# Editing an antibody Fv against ParE

The target is the plasmid stabilization system protein ParE: MYRISITAQAQAEADAAYAWMYEHISPIFAEKWYQQLFENIETLTRHPNRCPIASESHKFPVEIRELLYGRSKHSKHRILFTVADDVVQILYVRHTARDEEES

The starting binder is an antibody Fv: VH: EVQLQESGPSLVKPSQTLSLTCSVTGDSVTRRGWSWIRKFPGNKLEYMGYISILGNTYYHPSLKSRISITRDTSKNQHYLQLSSVTTEDTATYYCANLQLDYWGEGTLVTVSA VL: DIVLTQSPATLSVTPGDSVSLSCRASQSVSDFLHWYQQKSHESPRLLIKYAKTLASGIPSRFSGSGSGTDFTLSINSVETEDFGMYFCQQGKRLPVTFGGGTKLEIK

Predicted structure:
Amino acid sequence: MYRISITAQAQAEADAAYAWMYEHISPIFAEKWYQQLFENIETLTRHPNRCPIASESHKFPVEIRELLYGRSKHSKHRILFTVADDVVQILYVRHTARDEEES
Amino acid sequence: EVQLQESGPSLVKPSQTLSLTCSVTGDSVTRRGWSWIRKFPGNKLEYMGYISILGNTYYHPSLKSRISITRDTSKNQHYLQLSSVTTEDTATYYCANLQLDYWGEGTLVTVSA
Amino acid sequence: DIVLTQSPATLSVTPGDSVSLSCRASQSVSDFLHWYQQKSHESPRLLIKYAKTLASGIPSRFSGSGSGTDFTLSINSVETEDFGMYFCQQGKRLPVTFGGGTKLEIK
């Protein structure tokens, strides 16, 4: 059983995504997205290594894995994390289309 | 398999506070956001507001001065309070999850002297 | 507030008929339009979410179409259990709003 640790960066990215969806998609959609985000993060307390290694993992000093979250174009995000000992550290929450455009 | 059940008085006098309870079974009240909706005579539905997973609330602007939505994790319940009621608040009140996928059975509340 | 206008207000049909129910929004709601059925003495039941997606457990004779401002709920070959009220609901903007309903009744 792993403990979850959410970095300030991951929390900020989650909040920014929420605010954007609230404004540009729908308030109810944004609230549901936020609720489900934490539900998905919580699944990483069990078997986090089931998640594939992220394609950009080689750019980090530690192994980075990804959990895809969301079913629709509006809400599809990557939860990027690393596992150290009994801790899953949530590093980033990023929209999948955003990954194609950024360094 | 989440189930919702409204409870509270069926009759409330004008100027009093209407207090309703939604009992949640099959999940924790803190794992989801919750909404309240009412249906007036004549089949008009009005969305009243929600409480989010983080405990943040939204209230319909026409009700904002009179409404309160809260929750109690120890009892696995969430609540609606509507103050200063008039006969125009007579309606069937429903609780539902945030996005309105599943609803309680509803409870008729009549406001009458 | 976004006003949802449902038409017709009442639709009288014989079982086996195919019908369409209209919902028009006063401004675009994109695809954040949902359909509910409510029978006498029951709670609303979600039929269609996001304009077109059939909710879990709903018979395939129900379908939804449209986006933006004009939406349609279709029932192919109405069954006796389908009679009742139908409401559309938008979740694009707060406050959430509902249409006035269409009553589907036996002819």
């Amino acid at each position: 059983m792993y403990r979850i640790s959410i970095t300030a960066q991951a929390q900020a990215e989650a909040d920014a995504a929420y605010a954007w969806m609230y404004e540009h998609i729908s308030p109810i959609f944004a609230e549901k997205w936020y609720q489900q985000l934490f539900e998905n993060i919580e699944t990483l307390t069990r078997h986090p290594n089931r998640c594939p290694i992220a394609s950009e993992s080689h750019k980090f000093p530690v192994e980075i894995r990804e959990l895809l979250y969301g079913r629709s174009k509006h809400s599809k995000h990557r939860i990027l994390f690393t596992v150290a000992d009994d801790v899953v550290q949530i590093l980033y929450v990023r929209h999948t289309a955003r990954d194609e455009e950024e360094s | 398999e989440v189930q919702l059940q409204e409870s509270g008085p069926s009759l409330v006098k004008p100027s009093q506070t209407l207090s309703l309870t939604c009992s949640v079974t099959g999940d924790s009240v803190t794992r989801r956001g919750w909404s309240w909706i009412r249906k007036f005579p004549g089949n008009k539905l009005e969305y009243m507001g929600y409480i989010s997973i983080l405990g943040n609330t939204y209230y319909h602007p026409s009700l904002k001065s009179r409404i309160s939505i809260t929750r109690d994790t120890s009892k696995n319940q969430h609540y609606l309070q509507l103050s200063s009621v008039t006969t125009e608040d007579t309606a069937t009140y429903y609780c539902a999850n945030l996005q309105l996928d599943y609803w309680g059975e509803g409870t008729l509340v009549t406001v009458s002297a | 507030d976004i006003v949802l206008t449902q038409s017709p207000a009442t639709l009288s049909v014989t079982p086996g008929d195919s019908v369409s129910l209209s919902c028009r929004a006063s401004q675009s709601v994109s695809d954040f339009l949902h359909w509910y059925q409510q029978k006498s003495h029951e709670s609303p039941r979600l039929l269609i979410k996001y304009a077109k997606t059939l909710a879990s457990g709903i018979p395939s004779r129900f379908s939804g179409s449209g986006s933006g401002t004009d939406f349609t709920l279709s029932i192919n070959s109405v069954e006796t259990e389908d009679f009742g009220m139908y409401f559309c609901q938008q979740g694009k903007r707060l406050p959430v709003t509902f249409g006035g309903g269409t009553k589907l009744e036996i002819k």

The site lies between Asp15 and Glu42 of ParE and is helical apart from Ser26, which sits in a loop. Antibody residues are labelled VH or VL and numbered sequentially along each chain.

All structures and effects on binding here are a model's predictions, plausible but unmeasured. The starting Fv, which the model cannot place confidently on ParE, is the current lead until a mutant improves on it.

## 1. VH Y50N

The edit Y50N in CDR-H2 is predicted to weaken binding. A large aromatic ring gives way to a short amide. Neither version has a reliable pose, so no particular contact can be blamed.

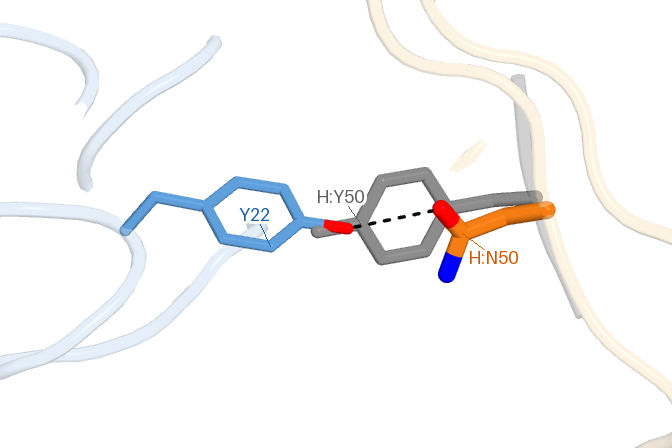
VH Y50N near ParE Tyr22, with the old binder laid onto the new pose, the old side chain gray, the new one orange and target residues blue. Dashes in these pictures mark polar contacts in a single prediction; only those that persist from model to model count as bonds in the text.

## 2. VL L94F

With L94F in CDR-L3, the modelled interaction gets weaker. Phenylalanine keeps the position hydrophobic but is larger and flatter than leucine. The Fv's placement remains uncertain.

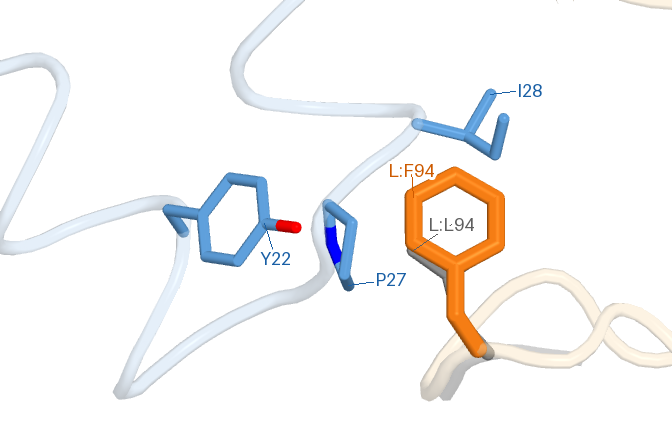
VL L94F with ParE Tyr22, Pro27 and Ile28.

## 3. VH Y50M and VL D31Y

Together, Y50M in CDR-H2 and D31Y in CDR-L1 are predicted to destabilize the complex. One trades a ring for a flexible chain, and the other trades a negative charge for a ring. No dependable pose emerges, and their effects cannot be separated.

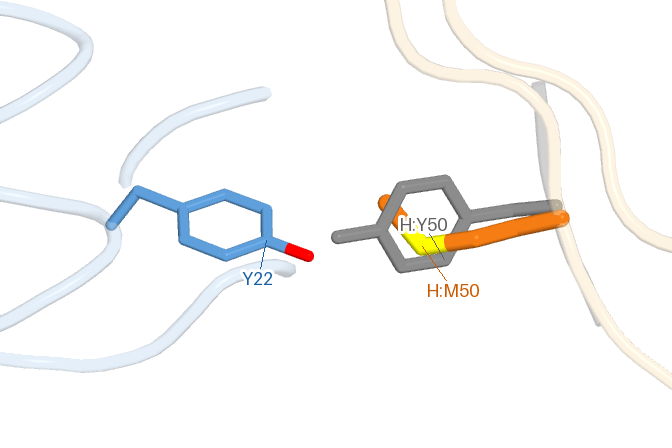
VH Y50M near ParE Tyr22, with the old binder laid onto the new pose.

## 4. VH R32S and VL K92H

For R32S in CDR-H1 with K92H in CDR-L3, the predicted effect is negative. Both remove a long, positively charged side chain. With the pose still unsettled, either or both could be responsible.

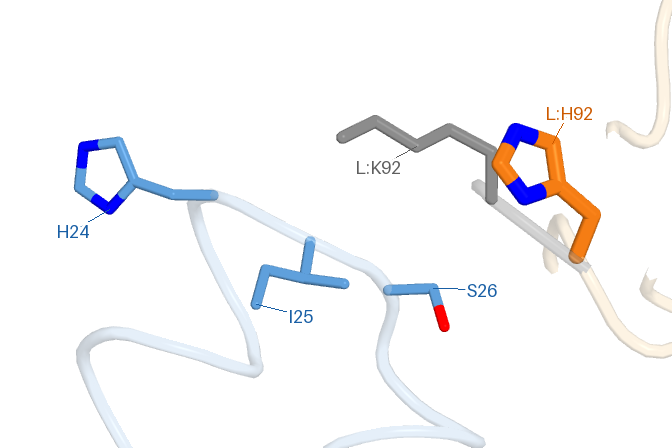
VL K92H with ParE His24, Ile25 and Ser26.

## 5. VL L94Y

Putting tyrosine in CDR-L3 through L94Y weakens the modelled interaction. Like phenylalanine, it fails to improve on leucine, although there is no trustworthy geometry to show why.

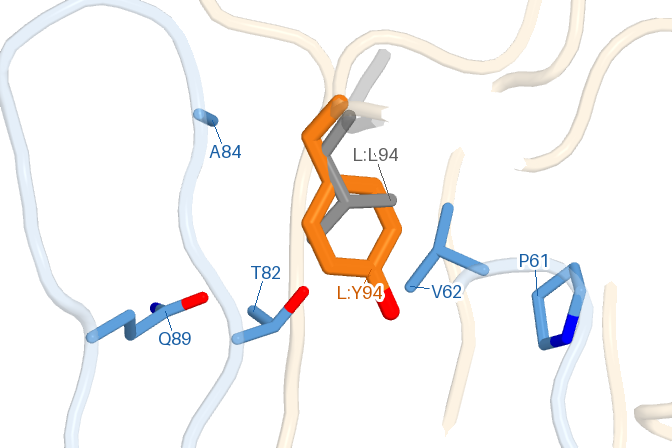
VL L94Y near ParE Pro61, Val62, Thr82, Ala84 and Gln89, with the old binder laid onto the new pose.

## 6. VH Q99W and VL L94W

This mutant combines Q99W in CDR-H3 with L94W in CDR-L3 and is predicted to bind more weakly. Tryptophan offers a broad packing surface but needs room. The pair yields no settled pose, and neither edit can be judged alone.

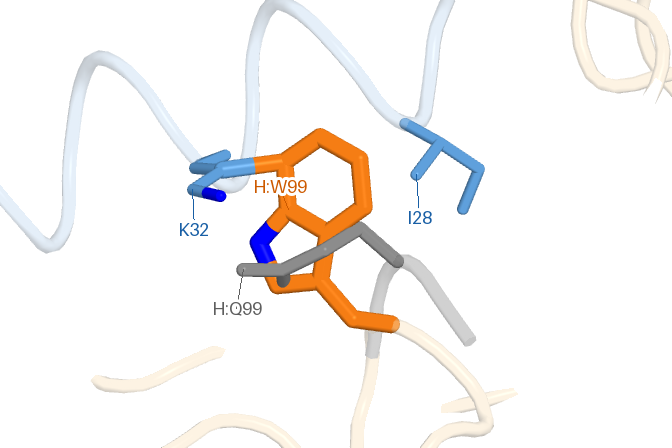
VH Q99W with ParE Ile28 and Lys32.

## 7. VH G33H

G33H in CDR-H1 has a negative predicted effect. Histidine adds a ring where there was no side chain and restricts the backbone. The model is too unsure of the complex to show whether either matters.

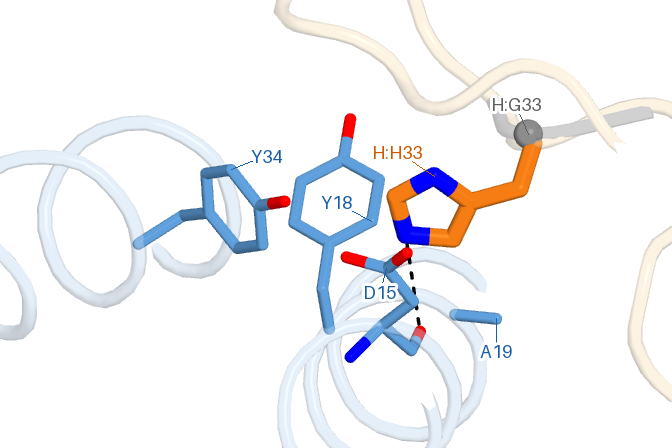
VH G33H near ParE Asp15, Tyr18, Ala19 and Tyr34, with the old binder laid onto the new pose.

## 8. VH R32L

The CDR-H1 edit R32L is predicted to destabilize the complex. Both mutants lacking VH Arg32 have fared worse, which hints that its reach or charge is useful, though no reliable contacts confirm this.

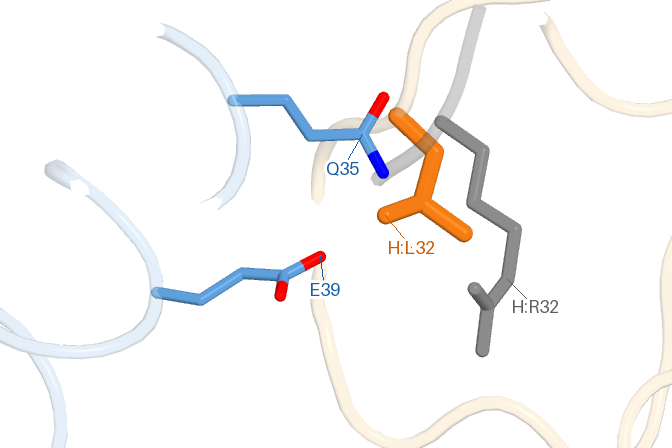
VH R32L with ParE Gln35 and Glu39.

## 9. VL V96I

With V96I in CDR-L3, predicted binding weakens. Isoleucine is only one carbon larger than valine, and the unresolved pose leaves the loss unexplained.

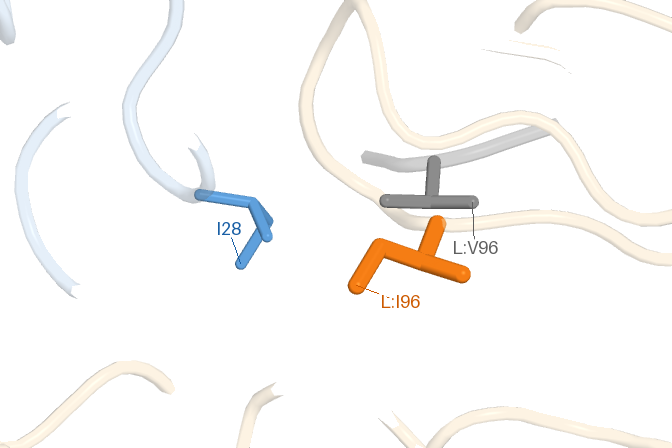
VL V96I with ParE Ile28.

## 10. VH L54K

L54K in CDR-H2 makes the modelled interaction far stronger, and this mutant becomes the current lead. The Fv now has a confident pose, in which VH Lys54 forms a salt bridge with ParE Asp15 and rests against ParE Tyr34. Lysine plausibly suits this spot because its carbon chain can lie along a ring while its charged tip reaches an acid.

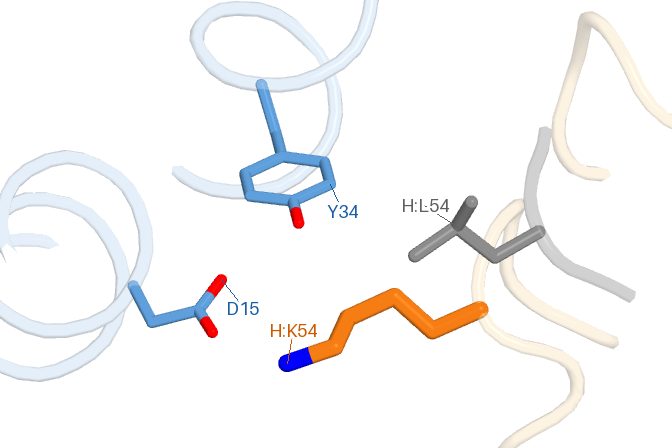
VH L54K with ParE Asp15 and Tyr34.

## 11. VL L94M

The predicted effect of L94M in CDR-L3 is negative. VL Leu94 packs against ParE Pro27, while methionine reaches both Pro27 and Ile28. The contacts do not explain the loss: touching more of the target need not mean a better fit.

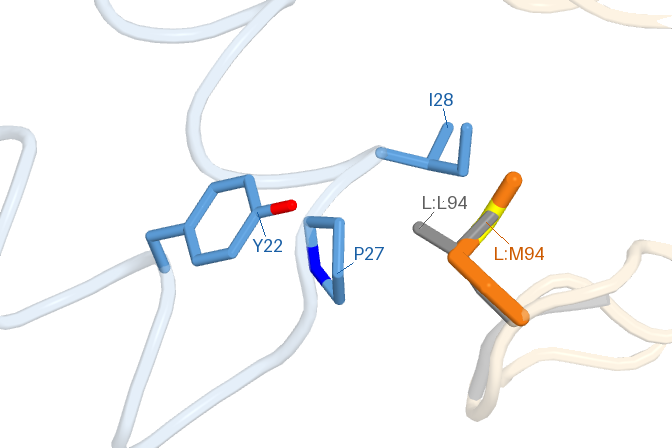
VL L94M with ParE Tyr22, Pro27 and Ile28.

## 12. VH K54Q

K54Q in CDR-H2 leaves predicted binding about the same, and the current lead keeps lysine. Glutamine still lies against ParE Tyr34 but loses the salt bridge to Asp15. That bridge therefore seems dispensable. What lysine and glutamine share, and leucine lacks, is a flexible chain with a polar end.

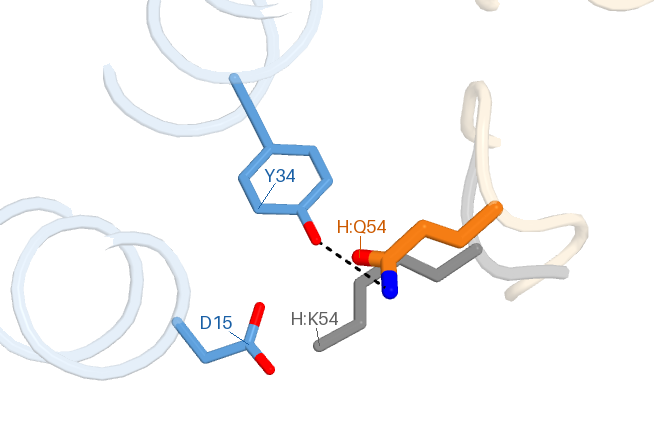
VH K54Q with ParE Asp15 and Tyr34.

## 13. VH G33N and VL G91D

G33N in CDR-H1 and G91D in CDR-L3 are together predicted to stabilize the complex, and both join the current lead.

VH Gly33 only grazed ParE Gln35. Asparagine hydrogen-bonds to Gln35 and to the backbone of ParE Glu31, while its own backbone also bonds to Gln35. A compact amide may fit this polar patch better than the histidine tried in the starting Fv.

VL Asp91 keeps glycine's backbone hydrogen bond to ParE Ser26 and adds packing against Ile28. VL Leu94 also gains contact with Ile28, while VH Gln99 loses it. The gain belongs to the pair, since neither edit is tested alone.

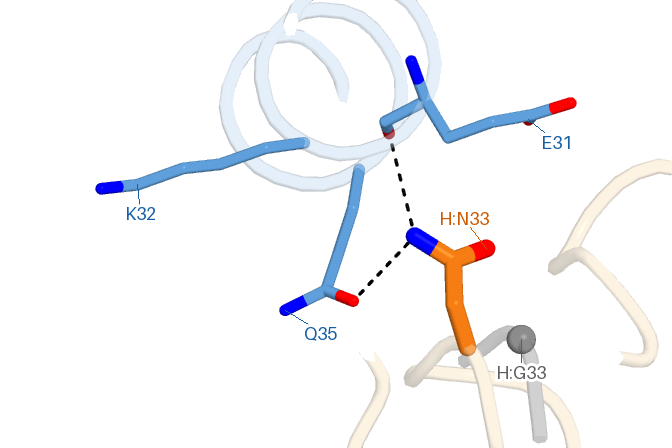
VH G33N with ParE Glu31, Lys32 and Gln35.

## 14. VH D101E

With D101E in CDR-H3, the modelled interaction is essentially unchanged, so aspartate stays. Neither residue touches ParE consistently, which probably explains why lengthening the side chain matters little.

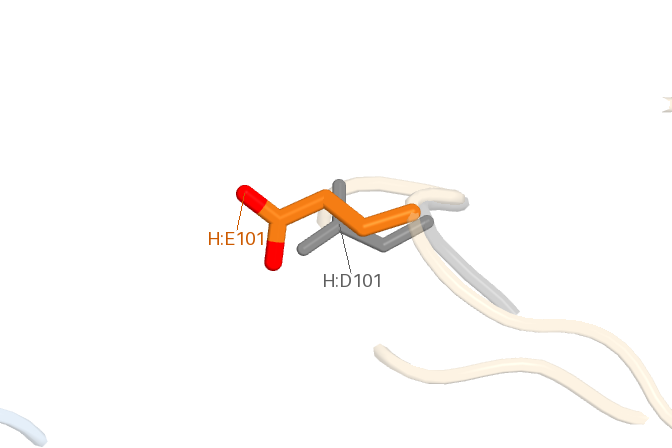
VH D101E, with no ParE residue close enough to be drawn.

## 15. VH K54L and VL D91G

Reverting K54L in CDR-H2 and D91G in CDR-L3 is predicted to weaken binding. VH Leu54 still meets ParE Tyr34 but cannot pair with Asp15. VL Gly91 retains the backbone bond to ParE Ser26 but gives up Ile28. The earlier effect of L54K suggests that leucine contributes to the loss, but each edit's share is unknown.

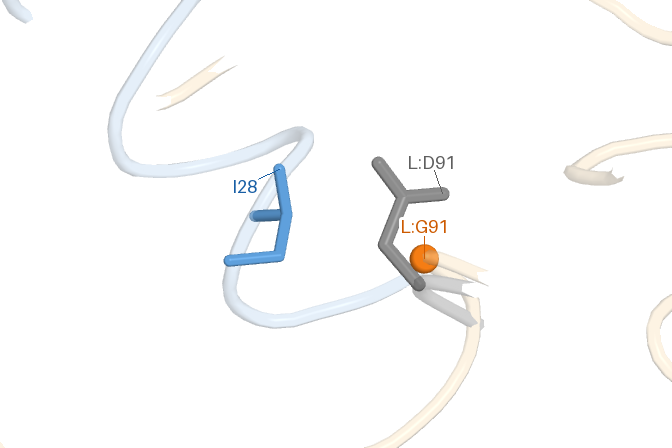
VL D91G with ParE Ile28.

## 16. VH L98A

L98A in CDR-H3 is predicted to strengthen binding, and the mutant becomes the current lead. VH Leu98 packed against ParE Ile28 and Glu31, whereas alanine only brushes Ile28. Lost contact does not itself explain a gain. Leucine may have crowded its neighbours or shielded the charged Glu31 from water.

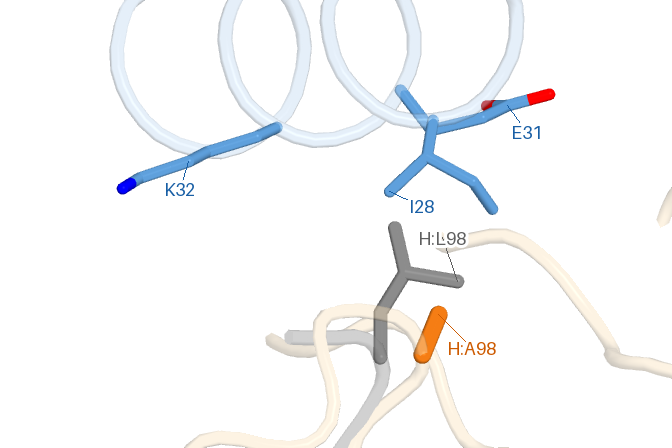
VH L98A with ParE Ile28, Glu31 and Lys32.

## What ParE wants from a binder

The best design carries VH G33N, L54K and L98A with VL G91D. It has a confident modelled interface and is predicted to bind far more strongly than the start.

Its sequence is: VH: EVQLQESGPSLVKPSQTLSLTCSVTGDSVTRRNWSWIRKFPGNKLEYMGYISIKGNTYYHPSLKSRISITRDTSKNQHYLQLSSVTTEDTATYYCANAQLDYWGEGTLVTVSA VL: DIVLTQSPATLSVTPGDSVSLSCRASQSVSDFLHWYQQKSHESPRLLIKYAKTLASGIPSRFSGSGSGTDFTLSINSVETEDFGMYFCQQDKRLPVTFGGGTKLEIK

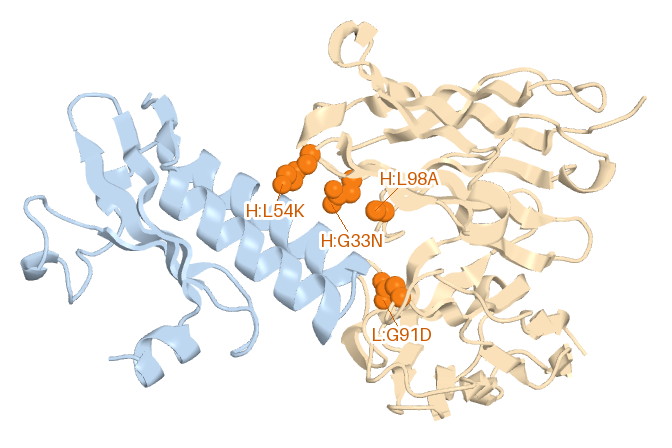
The whole final complex, with ParE pale blue, the Fv pale orange and side chains that differ from the start as orange spheres.

The predictions favor surrounding ParE Ile28 with VH Tyr50 and Gln99 and VL Asp91, Leu94 and Val96, while keeping VH position 98 small. Nearby, VL Phe32 covers ParE Ile25, Ser26 and Phe29, and VL Lys92 hydrogen-bonds to the backbone of Ile25.

Along the helix, they favor hydrogen-bonding partners: VH Asn33 for ParE Glu31 and Gln35, and VH Tyr50 for Glu31. VH Arg32 and Ile53 add packing against Gln35. Beside ParE Tyr34 and Asp15, VH position 54 does best with a flexible, polar-tipped side chain, either lysine or glutamine.

They disfavor leucine at VH 54 or 98 and methionine at VL 94. Aromatics at VL 94, histidine at VH 33, isoleucine at VL 96 and replacements for VH Arg32 or Tyr50 also look best avoided, though that evidence comes from mutants without a reliable pose, some carrying a second edit.